Mutating a minibinder against a TusA family sulfurtransferase

Our target is a TusA family sulfurtransferase from an Actinomycetota bacterium.

Target sequence: MSQSSEAEEVVIDARGLVCPHPVIALAQAANRAEPGSRLVLLADDPVATTDVPAWCRMREAQLLEVDRRPDHWRFVVSTTRPEGR

Starting binder, 89 residues: GRGRRRGYRRLFRRIFRRSRPLVRRVLRILRELNLENEEVVQEIMRIVYYNLLIEELGLDREEAVEIAREDGGTPEFREEFEEAWEEEQ

A model of the two together, with the target as the first chain:
């Protein structure tokens, strides 16, 4: 369908996992990813809706999208700091 | 700027001790995942503190995240988590 973004897109499927596993998986993926990568986290624990934005603020990563689906949440995160262009 | 941290530091220790089961569970998970990356461990410890600030003090998310970001990098914060780690091994 559409092409990948600028650097790399990594999908992290944390559905079925409870806090703090989704944010752990996100942090690990961010540590391994190249700068500027897009990380897509899938989680169904509602705690992720508080943990992921907080992690982005603390890591200085950019939270690009938060999509509510019928049975999970989808977060799109860039490992590049928010706006300085 | 020590005044703002002095108030939260005192409450943190009380809340942290009451939340020891949560802290132990998180540390056990990190151990089971064989996480030796200090950056990841520190990020998770800050998230735990963030959640404690919300649950125990009723702070909103914006307040809690800024406090956890700033205080989570202090020696006092790290000492409390390490003490819990060693006491519970």
């Amino acid at each position: 369908m559409s092409q990948s973004s600028e650097a790399e897109e990594v999908v992290i499927d944390a559905r079925g996992l409870v806090c703090p596993h989704p944010v752990i998986a996100l942090a690990q993926a961010a540590n391994r990813a190249e700068p500027g990568s897009r990380l897509v986290l899938l989680a169904d624990d509602p705690v992720a809706t508080t943990d992921v934005p907080a992690w982005c603020r603390m890591r200085e990563a950019q939270l690009l999208e938060v999509d509510r689906r019928p049975d999970h949440w989808r977060f799109v995160v860039s490992t590049t700091r928010p706006e300085g262009r | 700027g020590r005044g703002r941290r002095r108030g939260y530091r005192r409450l943190f220790r009380r809340i942290f001790r009451r939340s020891r089961p949560l802290v132990r569970r998180v540390l056990r998970i990190l151990r089971e995942l064989n996480l030796e990356n200090e950056e990841v461990v520190q990020e998770i410890m800050r998230i735990v503190y963030y959640n404690l600030l919300i649950e125990e003090l009723g702070l909103d998310r914006e307040e809690a995240v800024e406090i956890a970001r700033e205080d989570g990098g202090t020696p006092e914060f790290r000492e409390e988590f390490e003490e819990a780690w060693e006491e519970e091994q």

All structures and outcomes here are computed rather than measured, so experiments might tell a different story.

Round 1. We begin with E43K/E62R. In the binder's second helix, Glu43 packs against and hydrogen-bonds to the target's Trp55, and forms a salt bridge with its Arg59. In the third helix, Glu62 pairs with target Arg57. These mutations may render the binder far less potent at binding than the incumbent, our best design so far. No reliable pose emerges, plausibly because positive charges now face arginines.

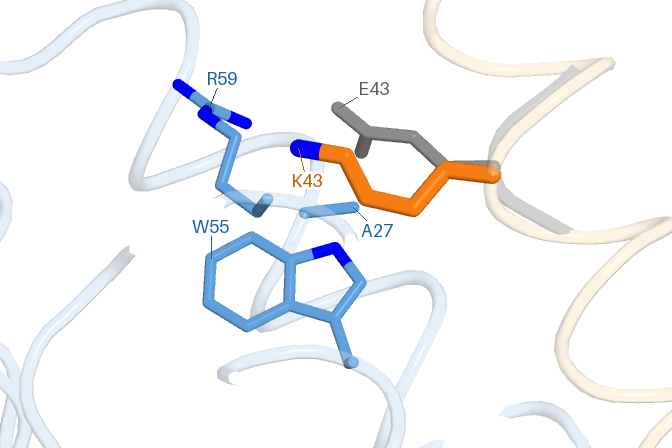
E43K overlaid on the earlier pose near target Trp55 and Arg59, with the old side chain gray, the new one orange and target residues blue. These views use one predicted model apiece and draw its polar contacts as dashes; the text counts only contacts that most of the models share.

Round 2. Next comes I29F/I47W. Ile29, in the first helix, rests on target Pro20 and His21, while Ile47, in the second, sits among target Asp51, Ala54, Trp55 and Met58. For binding, the pair is predicted to be highly detrimental. The binder's placement becomes uncertain, and aromatic rings may be too bulky here.

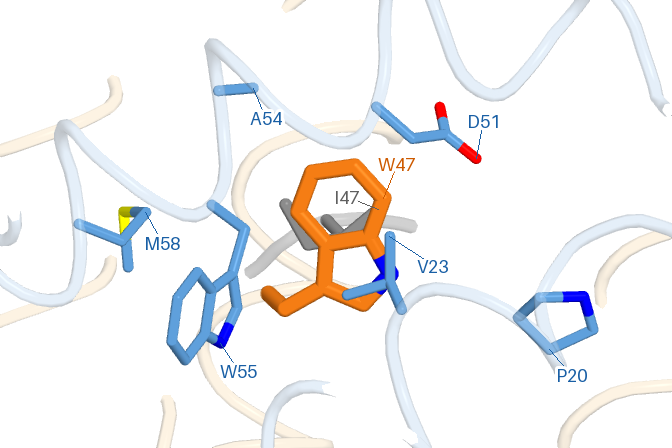
I47W with target Asp51, Ala54, Trp55 and Met58.

Round 3. R61Y/A68L changes the third helix, where Arg61 leans on target Thr50 and Ala68 grazes target Met58. The predicted verdict is a probable, and large, impairment. Without a dependable pose, we cannot say which side chain is responsible.

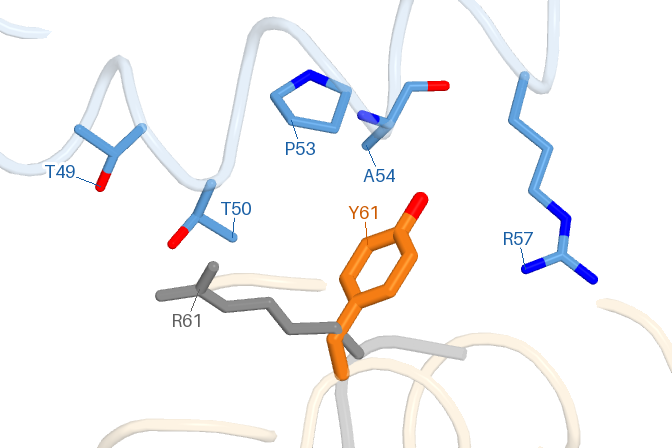
R61Y near target Thr50, Ala54 and Arg57.

Round 4. R61S/A68I revisits those neighbors of target Thr50 and Met58. Predicted affinity goes down. Ile68 does pack on Met58, but Ser61 finds no lasting partner, and the binder's Asn37 loses its hydrogen bond to target Asn31. The added packing apparently fails to cover the losses.

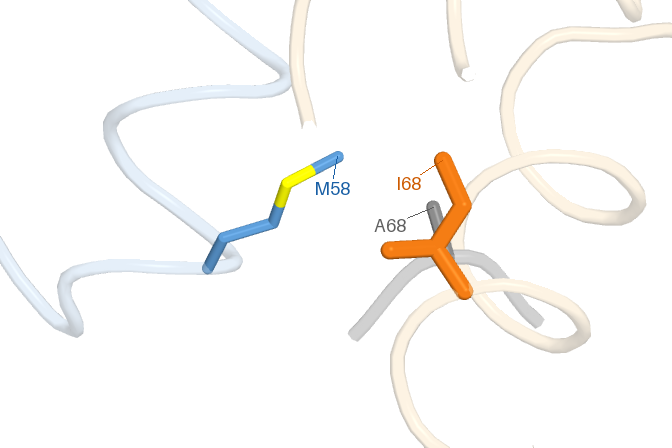
A68I beside target Met58.

Round 5. E43Q/Y50T replaces the glutamate facing target Trp55 and Arg59, and a second-helix tyrosine lying on target Ala54 and Met58. This form is expected to grip much less tightly, and it has no trustworthy pose. Glutamine keeps glutamate's shape without its charge, and threonine lacks a ring; either change could matter.

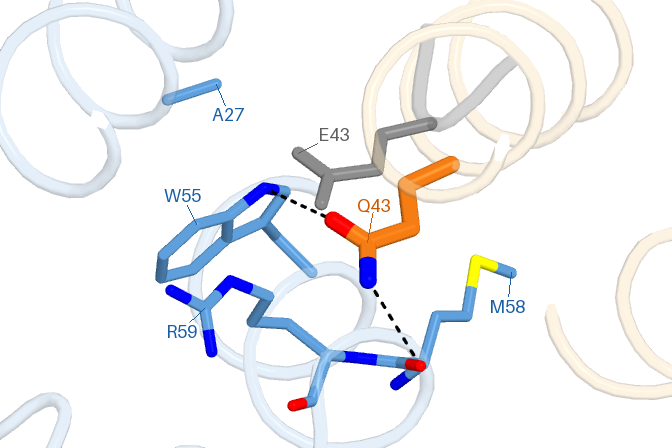
E43Q with target Trp55, Met58 and Arg59.

Round 6. N37Q/E43F alters the loop asparagine bonded to target Asn31, along with that same glutamate. Here's what it does in the model: it lowers affinity sharply. The binder docks differently, with Gln37 making no persistent contact and Phe43 lying on target Asp51, Ala54, Trp55 and Met58. That is the patch Ile47 covers in the incumbent, so the ring may be displacing a better arrangement.

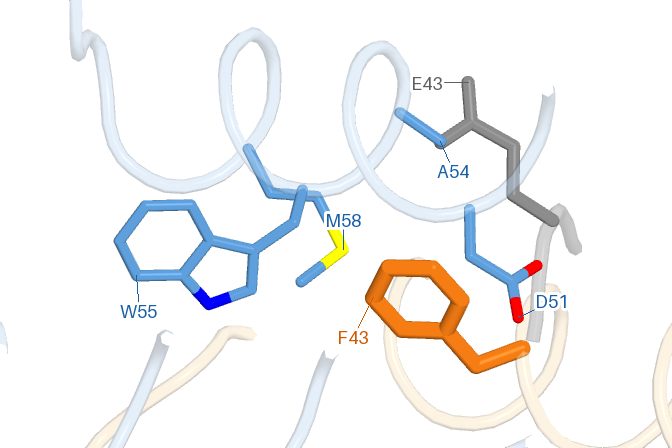
E43F near target Asp51, Ala54, Trp55 and Met58, with the old binder overlaid on the new pose.

Round 7. With Y50V/A68Y, we change the tyrosine on target Ala54 and Met58, and the alanine at the edge of Met58. This may make the binder much weaker than the incumbent. The model cannot settle on a complex, and moving a ring between these positions may leave a gap at one and crowding at the other.

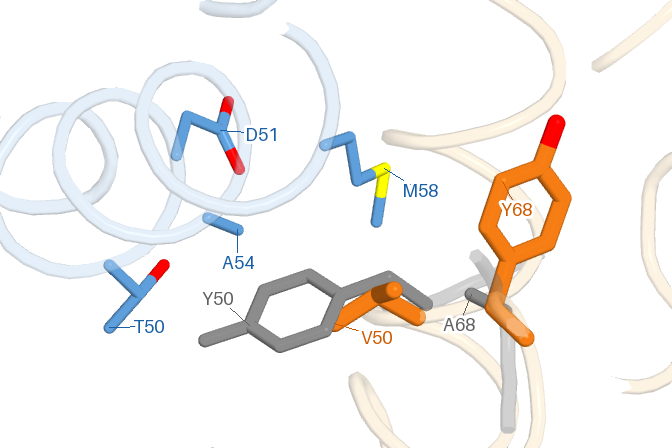
Y50V/A68Y overlaid on the earlier pose near target Ala54 and Met58.

Round 8. I47F/E62L takes the isoleucine spanning target Asp51, Ala54, Trp55 and Met58, and the glutamate paired with target Arg57. The predicted effect on binding is strongly detrimental. Phe47 touches target Val23, Asp51 and Met58, while Leu62 only brushes Arg57. Binder Glu43 gains packing on Arg59, but Leu30, Leu35 and Val40 come away from target Ile24, Gln28 and Ala27, respectively. Perhaps the ring wedges the surfaces apart.

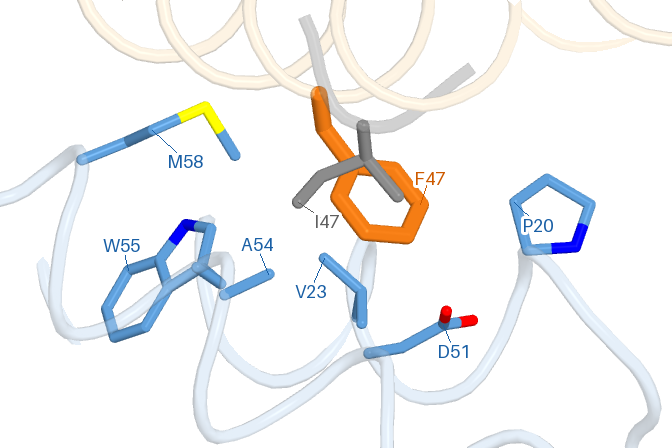
I47F among target Val23, Asp51, Ala54, Trp55 and Met58.

Round 9. E62I/A68V puts branched hydrophobic residues in place of target Arg57's partner and the alanine skimming target Met58. We get a probable severe impairment in the model, with no convincing pose. Losing the charge pair may contribute, although every enlargement of Ala68 so far also accompanies a decline.

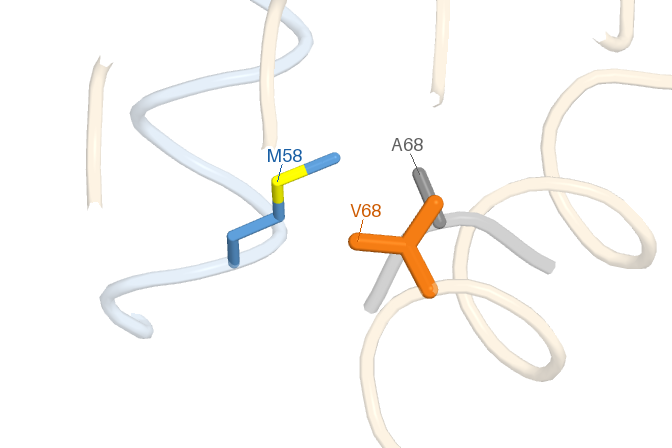
A68V beside target Met58.

Round 10. R25W/E43I mutates a first-helix arginine just reaching target Cys19, and the glutamate at target Trp55 and Arg59. Computed affinity falls steeply, and the docking is unresolved. Isoleucine can supply neither of the glutamate's polar interactions, though the tryptophan may share the blame.

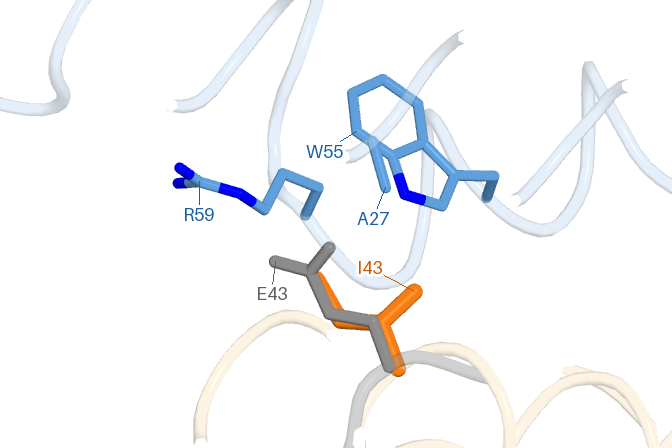
E43I near target Ala27, Trp55 and Arg59.

Round 11. Now take Y50H/R69A. Tyr50 lies on target Ala54 and Met58; Arg69, in the third helix, packs on Met58 and forms a salt bridge with target Glu60. This form is predicted to grip more tightly, and it becomes the incumbent. His50 retains both contacts, Ala69 hardly reaches Met58, and the bond from binder Asn37 to target Asn31 disappears. These contacts do not explain the gain, though histidine may preserve a flat packing face that threonine and valine lack.

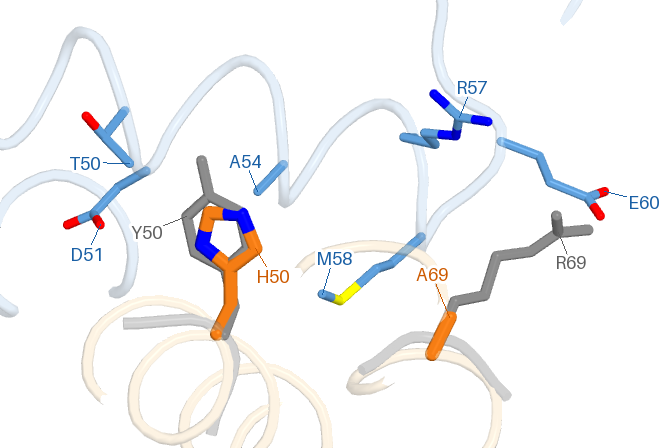
Y50H/R69A with target Ala54, Met58 and Glu60.

Round 12. On that new background, R46M/I54Y changes second-helix residues that pack on target Met58 and graze target Thr50, respectively. Here's the predicted effect: much lower affinity. Met46 keeps its contact, but Tyr54 has no stable partner. Binder Val48 and Arg61 gain packing on target Pro20 and Val47, and His50 bonds to target Asp51. Meanwhile, binder Ile29, Leu33 and Ile47 leave target Pro20, Ile24 and Ala54. This reshuffling offers no clear cause.

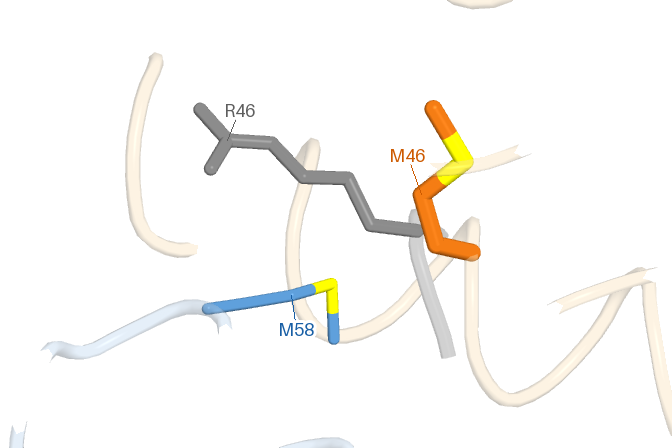
R46M beside target Met58.

Round 13. L33F/V65M enlarges the first-helix leucine on target Ile24 and the third-helix valine on target Ala54, Arg57 and Met58. It may leave the binder far less potent at binding. Phe33 adds target His21 and Gln28, and binder Ile44 reaches target Pro20. However, Met65 misses Ala54, and binder Arg61 slips off target Thr50. The extra bulk may unseat the third helix.

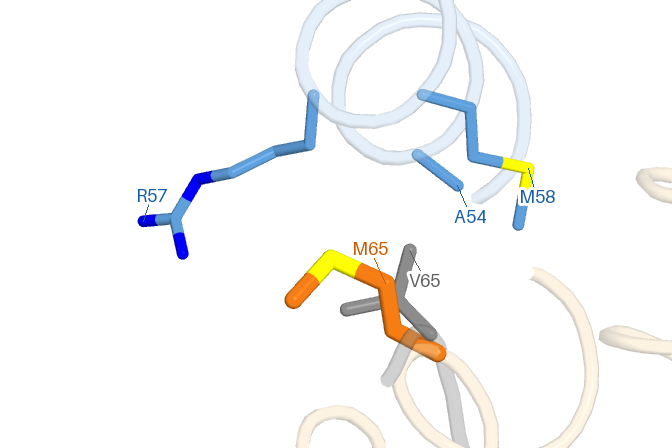
V65M with target Ala54, Arg57 and Met58.

Round 14. V40I/E43V changes the second helix, at the valine on target Ala27 and the glutamate bonded to target Trp55 and Arg59. For binding, this is computed to be very harmful, leaving no credible pose. Losing the carboxylate is again a suspect, but it is never tested alone.

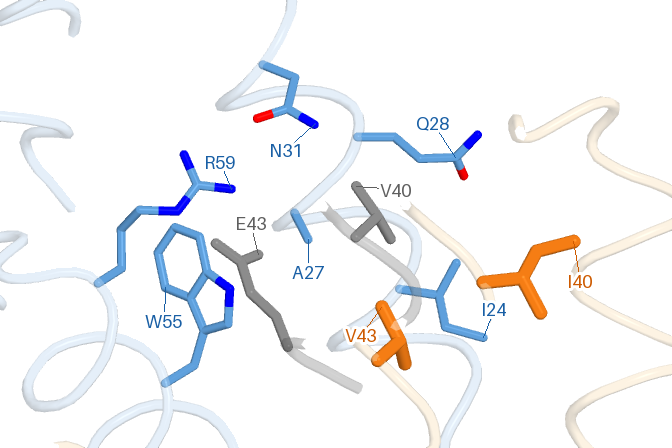
V40I/E43V overlaid on the earlier pose near target Ala27, Trp55 and Arg59.

Round 15. L35I/V65A reshapes the loop leucine on target Gln28 and trims the valine on target Ala54, Arg57 and Met58. The forecast is a probable major impairment, with the binding position in doubt. Taken with the methionine variant, this suggests that position 65 may need a close match in size.

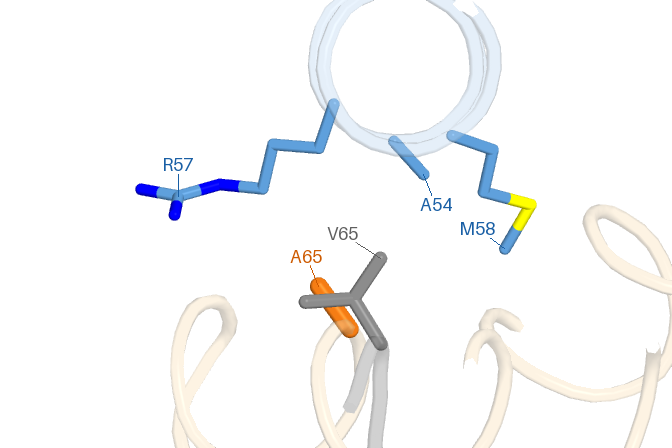
V65A with target Ala54, Arg57 and Met58.

Round 16. In V40M/R61Q, the old valine touches target Ala27, and the old arginine packs against and hydrogen-bonds to target Thr50. Modelled affinity drops. Met40 adds target Gln28, and Gln61 bonds to the backbone of Thr50 without packing on it. Binder Ile44 gains target Pro20, while His50 trades target Met58 for Asp51. Arginine's long side chain may supply packing that glutamine and serine miss.

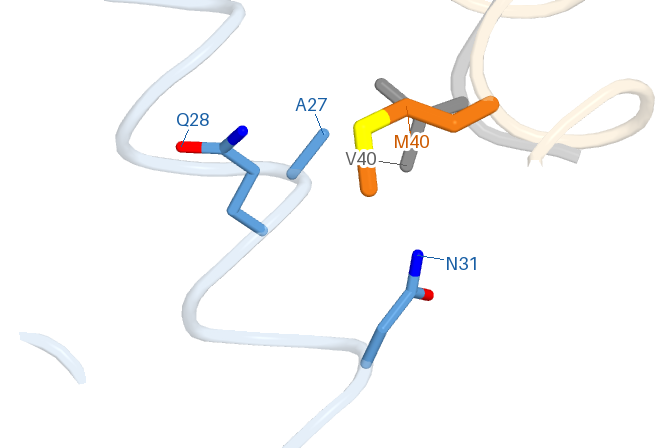
V40M with target Ala27, Gln28 and Asn31.

Round 17. I44Y/V65T replaces the second-helix isoleucine on target Val23 and Ile24, and the valine on target Ala54, Arg57 and Met58. This form is predicted to hold on far less tightly, and no firm pose appears. Both mutations bring hydroxyl groups to largely nonpolar contacts, and tyrosine adds bulk as well.

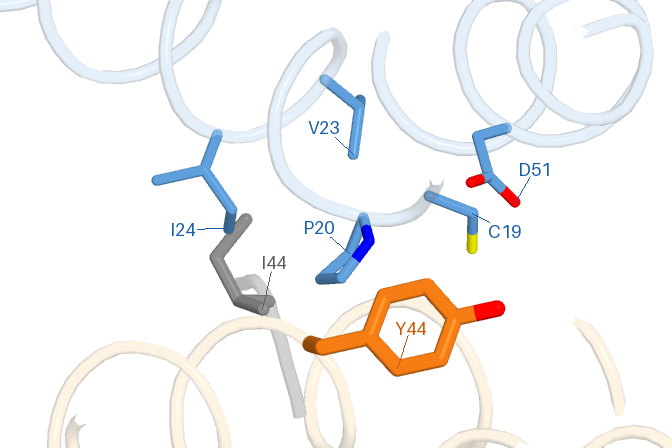
I44Y near target Pro20, Val23 and Ile24.

Round 18. E62V/E66L removes two third-helix acids. In the current incumbent, Glu62 has no regular partner, while Glu66 forms a salt bridge with target Arg57. Here's what the model says it does: it cuts affinity greatly. The pose is undetermined, perhaps because neither replacement can balance the arginine's charge.

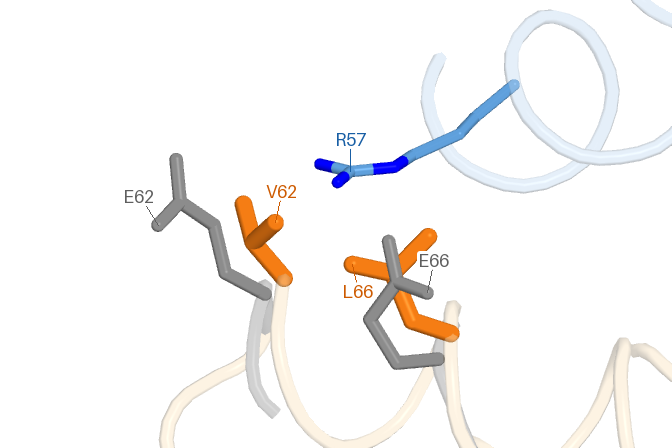
E62V/E66L overlaid on the earlier pose beside target Arg57.

Round 19. G72A/G73K replaces two third-helix glycines, neither in sustained contact with the target. It may render the binder more potent at binding, and it becomes the incumbent. Neither new residue engages the target. Elsewhere, binder Glu43 gains packing on target Trp55 and Met58, and Ile44 on target Pro20, while binder Ile29, Leu33 and Ile47 release target Pro20, Ile24 and Ala54. Alanine and lysine favor helices more than glycine does, so a steadier helix is a plausible explanation.

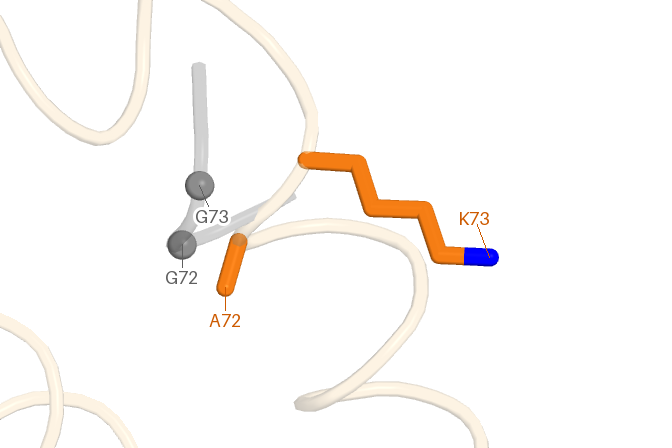
G72A/G73K, with no target residue close enough to be drawn.

The best design overall carries Y50H/R69A/G72A/G73K. It is predicted to bind far better than the starting design, with a confidently modelled interface.

Final binder: GRGRRRGYRRLFRRIFRRSRPLVRRVLRILRELNLENEEVVQEIMRIVYHNLLIEELGLDREEAVEIAAEDAKTPEFREEFEEAWEEEQ

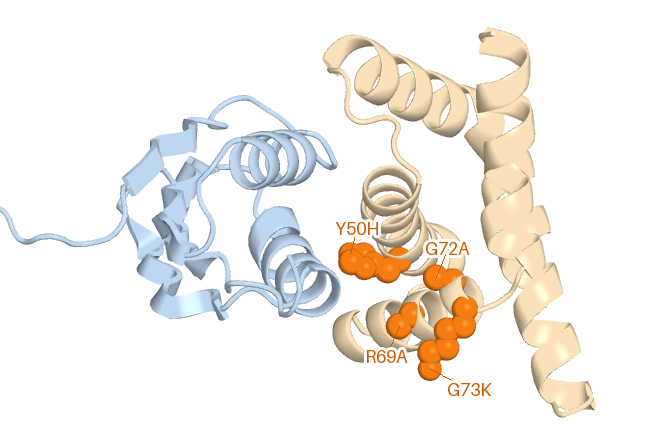
The final complex, with the target pale blue, the binder pale orange and side chains that differ from the start as orange spheres.

So what does this target want? Since the mutations come in pairs, lessons about single positions remain inferences. The predictions favor aliphatic side chains over the target's Pro20, His21, Val23, Ile24 and Gln28, supplied by binder Val26, Ile29, Leu30, Leu35, Ile44 and Val48. Along the neighboring target helix, they favor compact Ile47 against Asp51 and Met58, and Val65 against Ala54, with binder Arg46 packing on Met58 and Arg61 on Thr50.

Among polar contacts, the predictions favor an acid at binder position 43, facing target Trp55 and Arg59, and hydrogen-bonding side chains, His50 and Asn51, facing target Asp51. They also favor retaining the binder's acids at 62 and 66, although neither is a steady contact in the final model, and placing helix-forming residues at 72 and 73. They argue against aromatic bulk at 29, 33, 44 or 47, enlarging Ala68, replacing Val65, and giving up the charge of Glu43.